Side-chain replacements in an antibody Fv against a Leptospira leucine-rich repeat protein

The target is a leucine-rich repeat protein from Leptospira, or possibly one domain of it: MKFRLTKWIRLQKITICLFILTCFICELQAEEVEQGTYTDLTKALQNPSKVRVLNLSGQELATLPKEIGQLQNLQELYLNGNQLKTLPSEIEFLKKLKILRLYQNEFSSAEKERIRKALPNCEVDFGDK

The starting Fv, with VH and VL each numbered sequentially, is: VH: QVQLQESGPGLVKPSETLSLTCTVSGFLDEFVLYHWVRQAPGKGLEWLGVISYAGDTKYNTPFTSRLTISVDTSKNQFSLKLSSVTAADTAVYYCARFDLGQRMHWGQGTLVTVSS VL: EIVLTQSPDFQSVTPKEKVTITCRASQSVNNFLHWYQQKPDQSPKLLIKHATTLASGIPSRFSGSGSGTDFTLTINSLEAEDAATYYCQQNNSYPRTFGQGTKLEIK

Computed backbone of the complex, before any changes:
């Protein structure tokens, strides 16, 4: 019967479309994760809303620019092994920041306390022991 | 884009002060560190010290008593002075901007000979 | 001060062969170890940053491995233009230090 064959053909097409869509979604998710992780601050600032992880460790940094506060979706920030004495006050705008790693820098005790207060919901680690 | 150029006397007498300037094209970057590195003829690379835009310095241990690195932000320059030189200070001197996030920038180097 | 010891000091190599240069740090430098190439009368050129990351514009025949204290630079198929002196360098600690260098020559 024409109706039964037509229904079977539609079911196959739906199955093929779902498979293609699933593959496409997996590729999009992989690209978003890849696009969300940066090691170049200049490139990160070109697409600030897409930045999730920024790793600037060991990059010979003396200061961090105020524009860091533009990274509103930033979740993880790695700044280990630089020559930082302060962070800009705009660090407090990073409301989604969960992890801040600051090992091997030059922060005073007063600056460490200021940073912890600016980011009360963030795991801030200076590597003190 | 960013270019660094060393300048200064190529010949310095023993016991005098070696003085070099690095001119940075464009601007001195507030976010990175500026280094001096030297290489004696036929020898390896030796790190001398570093300066930030704000003038914060660190020196290699053997040079702490003789080396001064300074910055002139109005001229986009940073400089090296090494006092009480001997023949052991004969080397090619490089200035460098260590930007490991993007691209390293080195000057071409300048030979300084310490000789009577 | 962190001492970086390279091996070998010198190697004469046939084109197309694989070359391995090692760098041992006297204490951990995490991944803050970088490799430079220097040709006669030229400034050093960054090859590998943070132990394993290929610098911009560097051919894929160069690779780096290791972490902590033991690091390796590999050239998988040597080209004639790779004849140079190679240095490792650490920025984990002050003072910054370089290895003593490894000179590669073409047979």
């Amino acid at each position: 019967m024409k109706f039964r064959l037509t229904k079977w053909i539609r079911l196959q097409k739906i199955t093929i479309c779902l498979f293609i869509l699933t593959c496409f979604i997996c590729e999009l998710q992989a690209e978003e994760v890849e696009q969300g992780t940066y090691t170049d601050l200049t490139k990160a600032l070109q697409n600030p809303s897409k930045v999730r992880v920024l790793n600037l460790s060991g990059q010979e940094l003396a200061t961090l620019p105020k524009e860091i506060g533009q990274l509103q979706n930033l979740q993880e920030l790695y700044l280990n092994g630089n020559q930082l004495k302060t962070l800009p006050s705009e660090i407090e705008f990073l409301k989604k920041l969960k992890i801040l790693r600051l090992y091997q820098n030059e922060f005073s005790s007063a600056e460490k306390e200021r940073i912890r207060k600016a980011l009360p919901n963030c795991e801030v680690d200076f590597g003190d022991k | 884009q960013v270019q660094l150029q060393e300048s200064g006397p190529g010949l310095v007498k023993p016991s005098e002060t070696l003085s070099l300037t690095c001119t940075v094209s464009g601007f001195l970057d507030e976010f990175v560190l500026y280094h001096w590195v030297r290489q004696a003829p036929g020898k390896g690379l030796e790190w001398l010290g570093v300066i930030s835009y704000a003038g914060d310095t660190k020196y290699n241990t053997p040079f702490t008593s003789r080396l001064t690195i300074s910055v002139d932000t109005s001229k986009n320059q940073f400089s090296l002075k090494l006092s009480s030189v001997t023949a052991a200070d004969t080397a090619v001197y490089y200035c460098a901007r260590f930007d490991l996030g993007q691209r390293m920038h080195w000057g071409q180097g300048t030979l300084v000979t310490v000789s009577s | 001060e962190i001492v970086l010891t390279q091996s070998p000091d010198f190697q004469s190599v046939t084109p197309k062969e694989k070359v391995t240069i090692t760098c041992r740090a006297s204490q951990s430098v995490n991944n803050f170890l970088h490799w430079y190439q220097q040709k006669p009368d030229q400034s050093p050129k960054l090859l590998i940053k943070h132990a394993t990351t290929l610098a911009s514009g560097i051919p894929s025949r160069f690779s780096g491995s290791g972490s902590g204290t033991d690091f390796t630079l590999t050239i998988n198929s040597l080209e004639a233009e790779d004849a140079a002196t190679y240095y490792c360098q650490q920025n984990n600690s002050y003072p910054r230090t370089f290895g003593q260098g490894t000179k590669l020559e073409i047979k």

All structures and outcomes here are computed, so a design's standing reflects its predicted interface and not a measured affinity.

Design 1. The replacements are VH Gly101→Ser + VL Asn91→Ile. The glycine, in CDR-H3, only grazes target Thr39, Asp40 and Gln59, while the asparagine, in CDR-L3, hydrogen-bonds to target Glu60 and the Gly58 backbone. The design scores above the start and becomes the running best. VH Ser101 hydrogen-bonds to Asp40, VL Ile91 packs against Gly58, and VH Gln102 settles against Gln59. These gains apparently outweigh the lost bonds, though neither replacement can be credited alone.

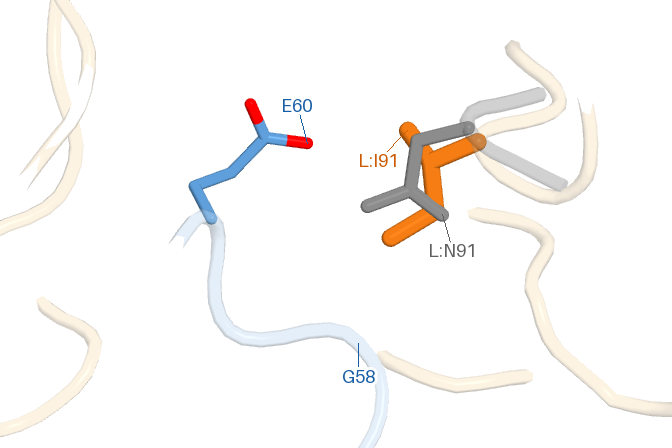
VL Asn91→Ile beside target Gly58 and Glu60, with the old side chain gray, the new one orange and target residues blue. Throughout, dashed lines are the polar contacts of just the one model drawn; the text goes by what most predictions agree on, which may be fewer bonds.

Design 2. VH Leu100→Phe + VH Ser101→His alters CDR-H3, where the leucine rests on target Leu41 and the serine bonds to target Asp40. It scores far below the running best. No reliable pose is predicted. Two adjacent rings may crowd this loop against the target, but their effects cannot be separated.

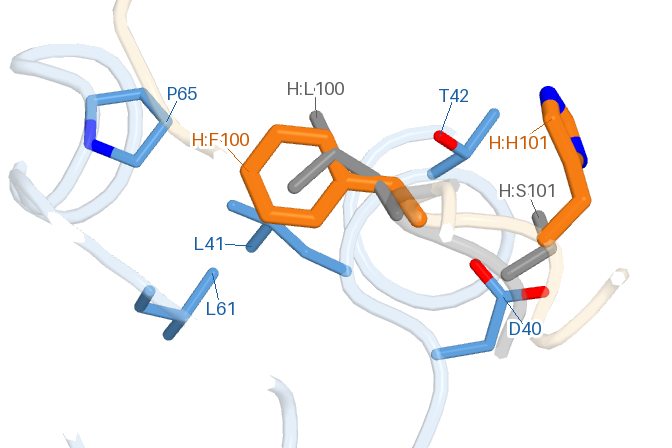
VH Leu100→Phe + VH Ser101→His near target Asp40, Leu41 and Thr42.

Design 3. VL Tyr94→Arg replaces a CDR-L3 ring that lies against target Gln83 and hydrogen-bonds to it. The score falls far below that of the running best. The complex cannot be modelled with confidence. Arginine can donate hydrogen bonds, but its flexible, charged chain is probably a poor substitute for the ring's packing surface.

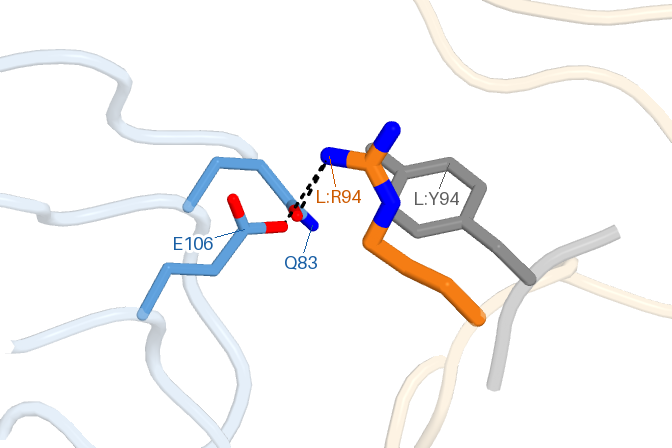
VL Tyr94→Arg with target Gln83 and Glu106.

Design 4. In CDR-H3, VH Phe98→Ser changes a residue packed against target Glu60. This design scores far below the running best, and its placement on the target is uncertain. The small, polar serine may leave a gap where the ring covers the glutamate's carbon chain.

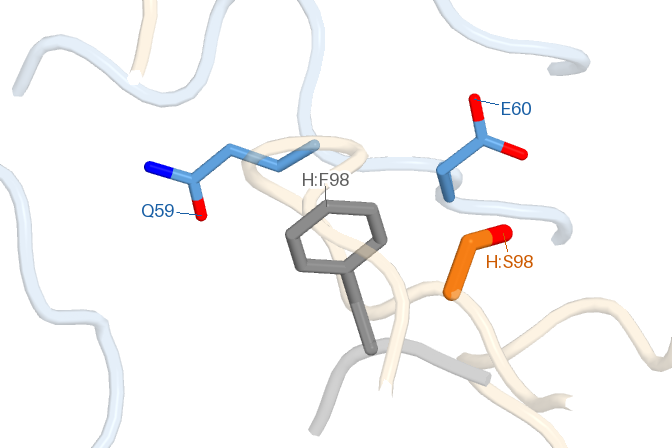
VH Phe98→Ser, laid onto the earlier design's pose, with target Gln59 and Glu60.

Design 5. VL Arg96→Ile exchanges the CDR-L3 residue that forms a salt bridge with target Glu60. The result scores far below the running best. No dependable binding mode emerges, plausibly because a hydrocarbon side chain offers the carboxylate neither a countercharge nor a hydrogen bond.

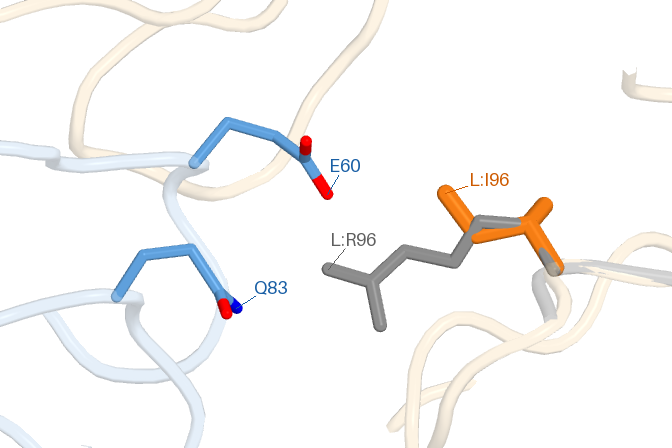
VL Arg96→Ile, laid onto the earlier design's pose, with target Glu60 and Gln83.

Design 6. VL Phe32→Trp enlarges a CDR-L1 ring lying across target Ser57, Gly58, Asn80 and Gly81. It scores below the running best. Tryptophan keeps Asn80 and Gly81 and reaches target Gln104, but leaves Ser57 and Gly58, while VL Asn92 loses a hydrogen bond to Gln104. Glycines expose flat backbone for a ring to cover, and the larger indole seems to fit this patch less well.

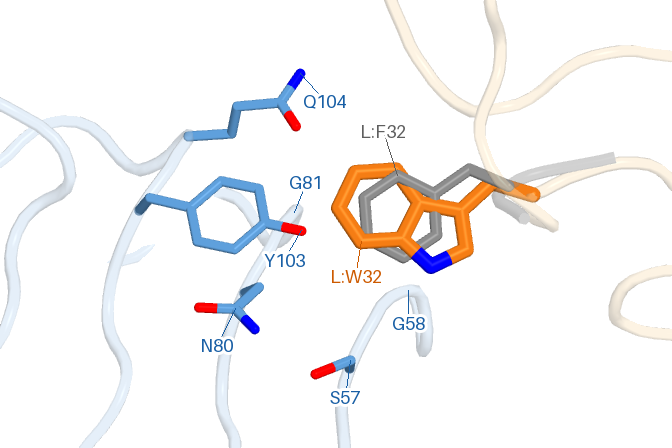
VL Phe32→Trp among target Ser57, Gly58, Asn80, Gly81 and Gln104.

Design 7. VL Phe32→His puts a smaller ring in place of the phenylalanine spanning those same two target loops. Here the design scores far below the running best. The prediction settles on no trustworthy pose; imidazole may be too small and polar to cover the patch.

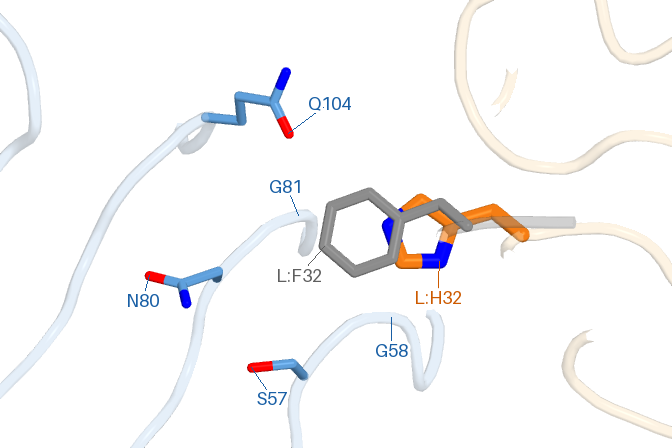
VL Phe32→His among target Ser57, Gly58, Asn80 and Gly81.

Design 8. VH Gln102→His changes the CDR-H3 residue that leans on target Gln59. The design scores above the running best and is carried forward. Histidine retains that packing and adds a hydrogen bond to the backbone of target Gly58. Its ring probably holds a bonding group in place with less freedom than glutamine allows.

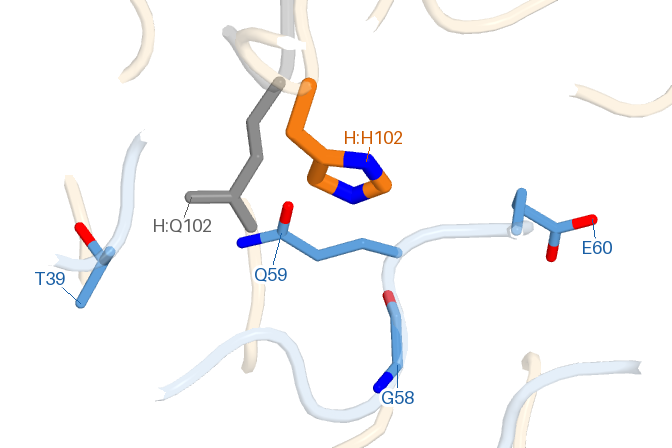
VH Gln102→His with target Thr39, Gly58, Gln59 and Glu60.

Design 9. VH Phe31→Glu lies in CDR-H1, where phenylalanine packs against target Thr63, Leu64 and Pro65 and shares a backbone hydrogen bond with Ala62. The variant scores far below the running best, with no confidently placed complex. A carboxylate is likely costly to strip of water against this largely nonpolar stretch.

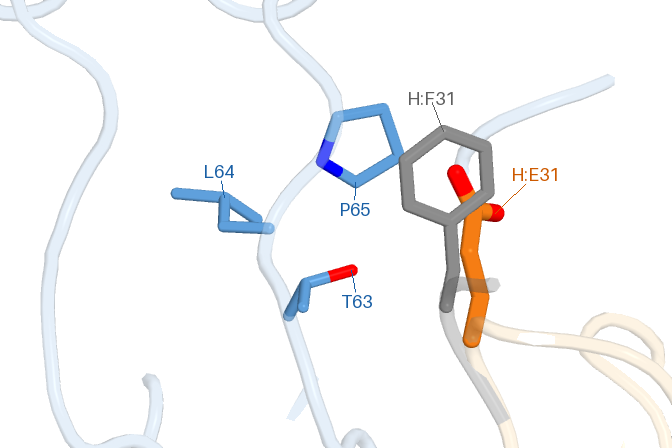
VH Phe31→Glu beside target Thr63, Leu64 and Pro65.

Design 10. VH Lys58→His replaces the CDR-H2 partner in a salt bridge with target Glu106. It scores about level with the running best, which keeps its lysine. Histidine hydrogen-bonds to target Gln83 and Glu106, while VL His50 loses its packing against target Gly58. The new bonds seem roughly to offset the losses.

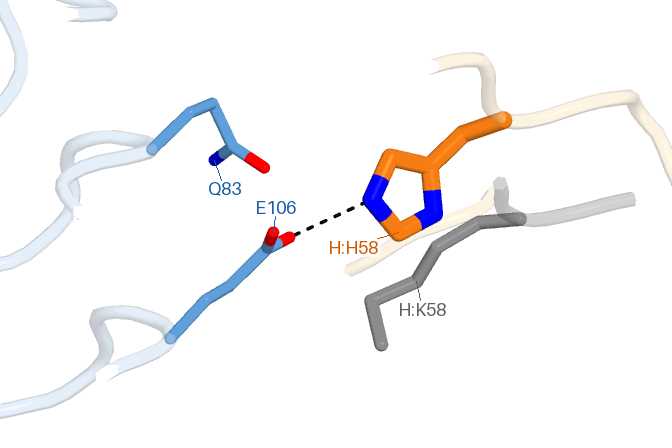
VH Lys58→His with target Gln83 and Glu106.

Design 11. VH Phe31→His exchanges the ring that covers target Thr63, Leu64 and Pro65. Scoring above the running best, this design takes its place. Histidine preserves the backbone bond to target Ala62 and the packing against Pro65, gives up packing against Thr63 and Leu64, and hydrogen-bonds to Thr63. A polar ring may suit a surface that offers a threonine close to a proline.

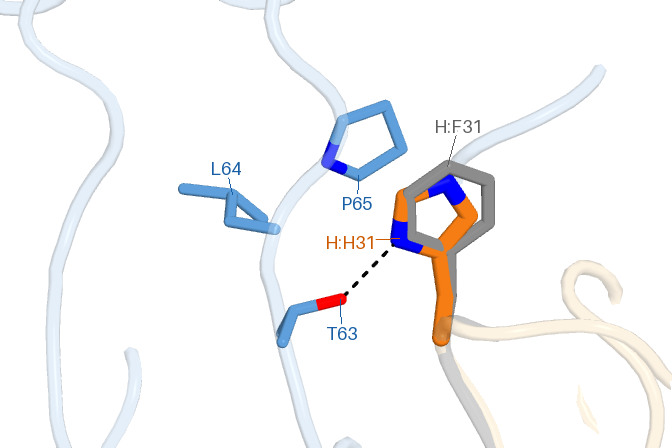
VH Phe31→His beside target Thr63, Leu64 and Pro65.

Design 12. VL Tyr94→His replaces the tyrosine that both packs against and bonds to target Gln83. The score is essentially unchanged, and the running best stands. Histidine makes both contacts. Elsewhere, VH Lys58 gains packing against Gln83 and VH His102 bonds to the target Gln59 backbone, but VH His35 loses its bond to target Glu60. Either hydrogen-bonding ring appears to serve here.

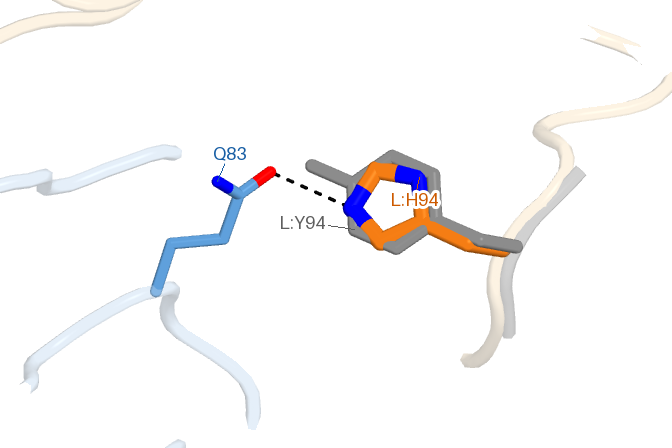
VL Tyr94→His next to target Gln83.

Design 13. VH Phe98→Pro + VH Ser101→Ala changes the ring against target Glu60 and a serine that now bonds to both target Asp40 and Thr42. Together they score below the running best. Proline only brushes target Gln59 and Glu60, and alanine scarcely reaches Asp40. VH His102 gains packing and a backbone bond at target Thr39, while VH Leu33 loses packing against target Ala62. Removal of the ring, the hydroxyl or both could be responsible.

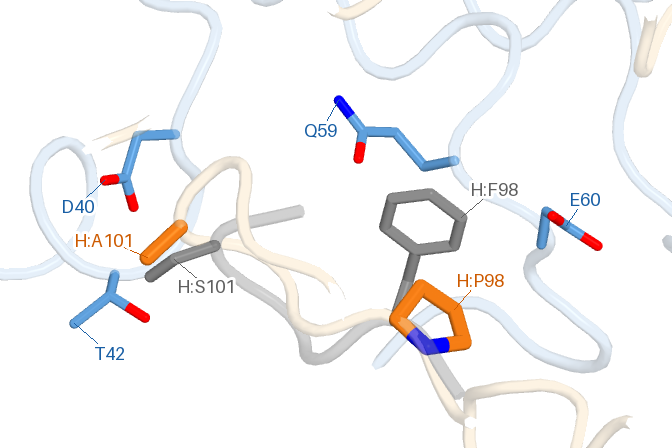
VH Phe98→Pro + VH Ser101→Ala with target Asp40, Thr42, Gln59 and Glu60.

Design 14. VL Arg96→His substitutes an imidazole for the group paired with target Glu60. This design scores far below the running best and yields no reliable structure of the complex. Shorter and mostly uncharged at neutral pH, histidine probably cannot maintain the salt bridge.

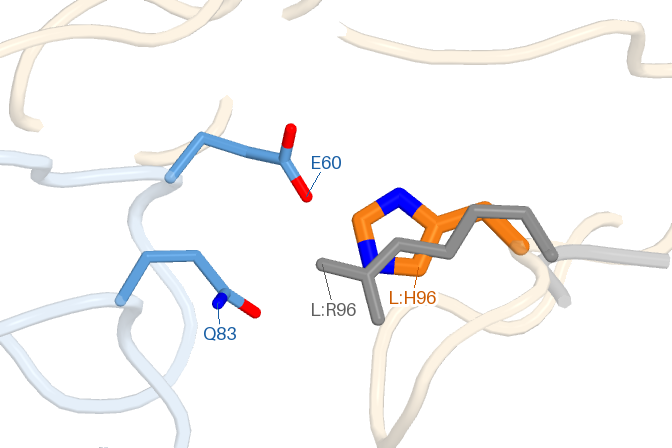
VL Arg96→His, laid onto the earlier design's pose, with target Glu60 and Gln83.

Design 15. VH Phe98→Pro, now alone, replaces the ring resting on target Glu60. It scores below the running best. Proline still packs against Glu60, VH Leu100 gains contact with target Leu41, and VH His102 trades packing at target Gln59 for packing and a hydrogen bond at Thr39. VH Leu33 loses target Ala62, and VH Ser101 its bond to target Thr42. Proline is thus costly by itself, perhaps by reshaping CDR-H3, though its nonpolar ring may explain why it fares better than serine.

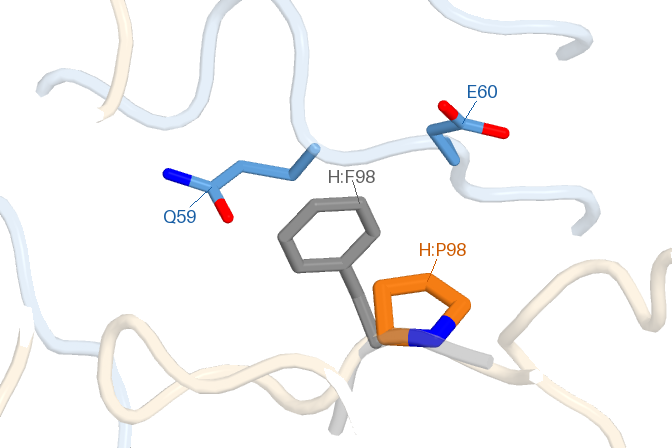
VH Phe98→Pro beside target Gln59 and Glu60.

Design 16. VL Arg96→Asn places an amide at the site of the salt bridge to target Glu60. The design scores far below the running best, and its pose is uncertain. Since isoleucine and histidine behave likewise, the position probably needs arginine's charge and reach.

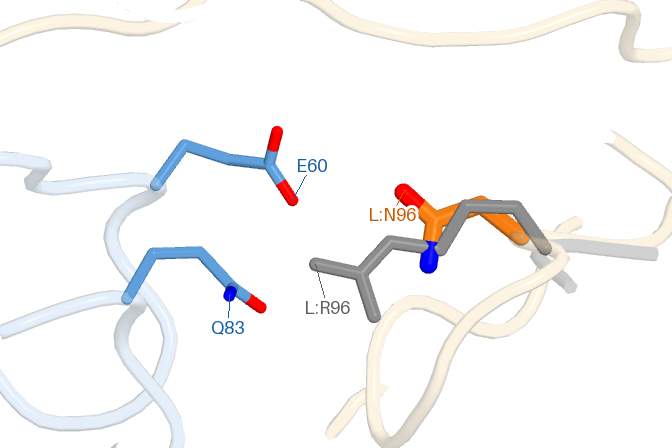
VL Arg96→Asn, laid onto the earlier design's pose, with target Glu60 and Gln83.

Design 17. VL Phe32→Trp recurs with VH His31 and VH His102 in place, the phenylalanine still covering target Ser57, Gly58, Asn80 and Gly81. Again the replacement scores below the running best. This time tryptophan keeps all these contacts, although VH Leu33 loses packing against target Ala62. The local contacts do not explain the drop; the extra bulk may shift the Fv slightly.

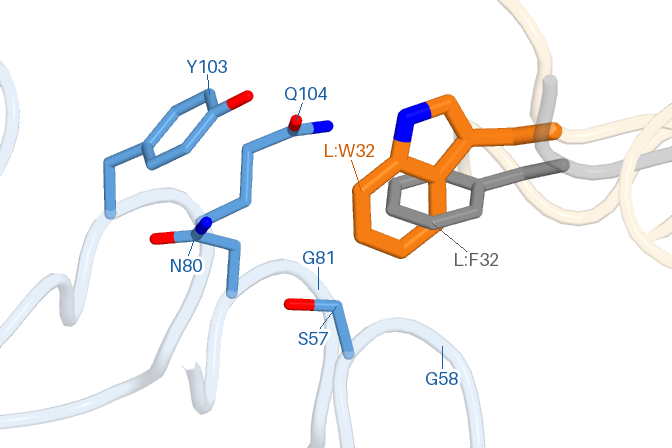
VL Phe32→Trp among target Ser57, Gly58, Asn80, Gly81 and Tyr103.

The overall best is design 11, which carries VH Phe31→His + VH Gly101→Ser + VH Gln102→His + VL Asn91→Ile. It scores far above the start and has a confidently predicted interface. Its sequence is: VH: QVQLQESGPGLVKPSETLSLTCTVSGFLDEHVLYHWVRQAPGKGLEWLGVISYAGDTKYNTPFTSRLTISVDTSKNQFSLKLSSVTAADTAVYYCARFDLSHRMHWGQGTLVTVSS VL: EIVLTQSPDFQSVTPKEKVTITCRASQSVNNFLHWYQQKPDQSPKLLIKHATTLASGIPSRFSGSGSGTDFTLTINSLEAEDAATYYCQQINSYPRTFGQGTKLEIK

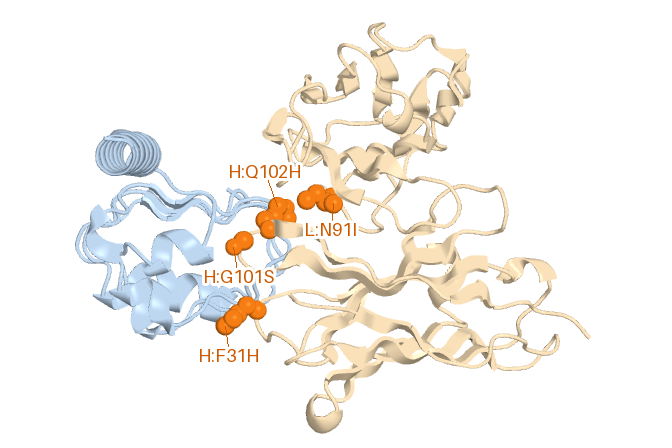
The final complex, with the target pale blue, the Fv pale orange and side chains that differ from the start as orange spheres.

The predictions favor a binder built around target Glu60, with a salt bridge from VL Arg96, packing from VH Phe98 and VH Leu33, and a hydrogen bond from VH His35. Over target Gly58 and Gly81 they prefer VL Phe32 to a larger or more polar ring, and at target Gln83 they accept tyrosine or histidine at VL 94.

Around this core, they favor histidines that both pack and hydrogen-bond: VH His31 at target Thr63 and Pro65, and VH His102 at target Gly58 and Gln59. VH Ser101, at target Asp40 and Thr42, and VL Ile91, at target Gly58, are favored as a pair. Lysine and histidine at VH 58 serve target Glu106 about equally.

The replacements to avoid, on these predictions, are shorter, uncharged residues at VL 96, serine or proline at VH 98, glutamate at VH 31, arginine at VL 94, and bulky rings at VH 100 and 101 together.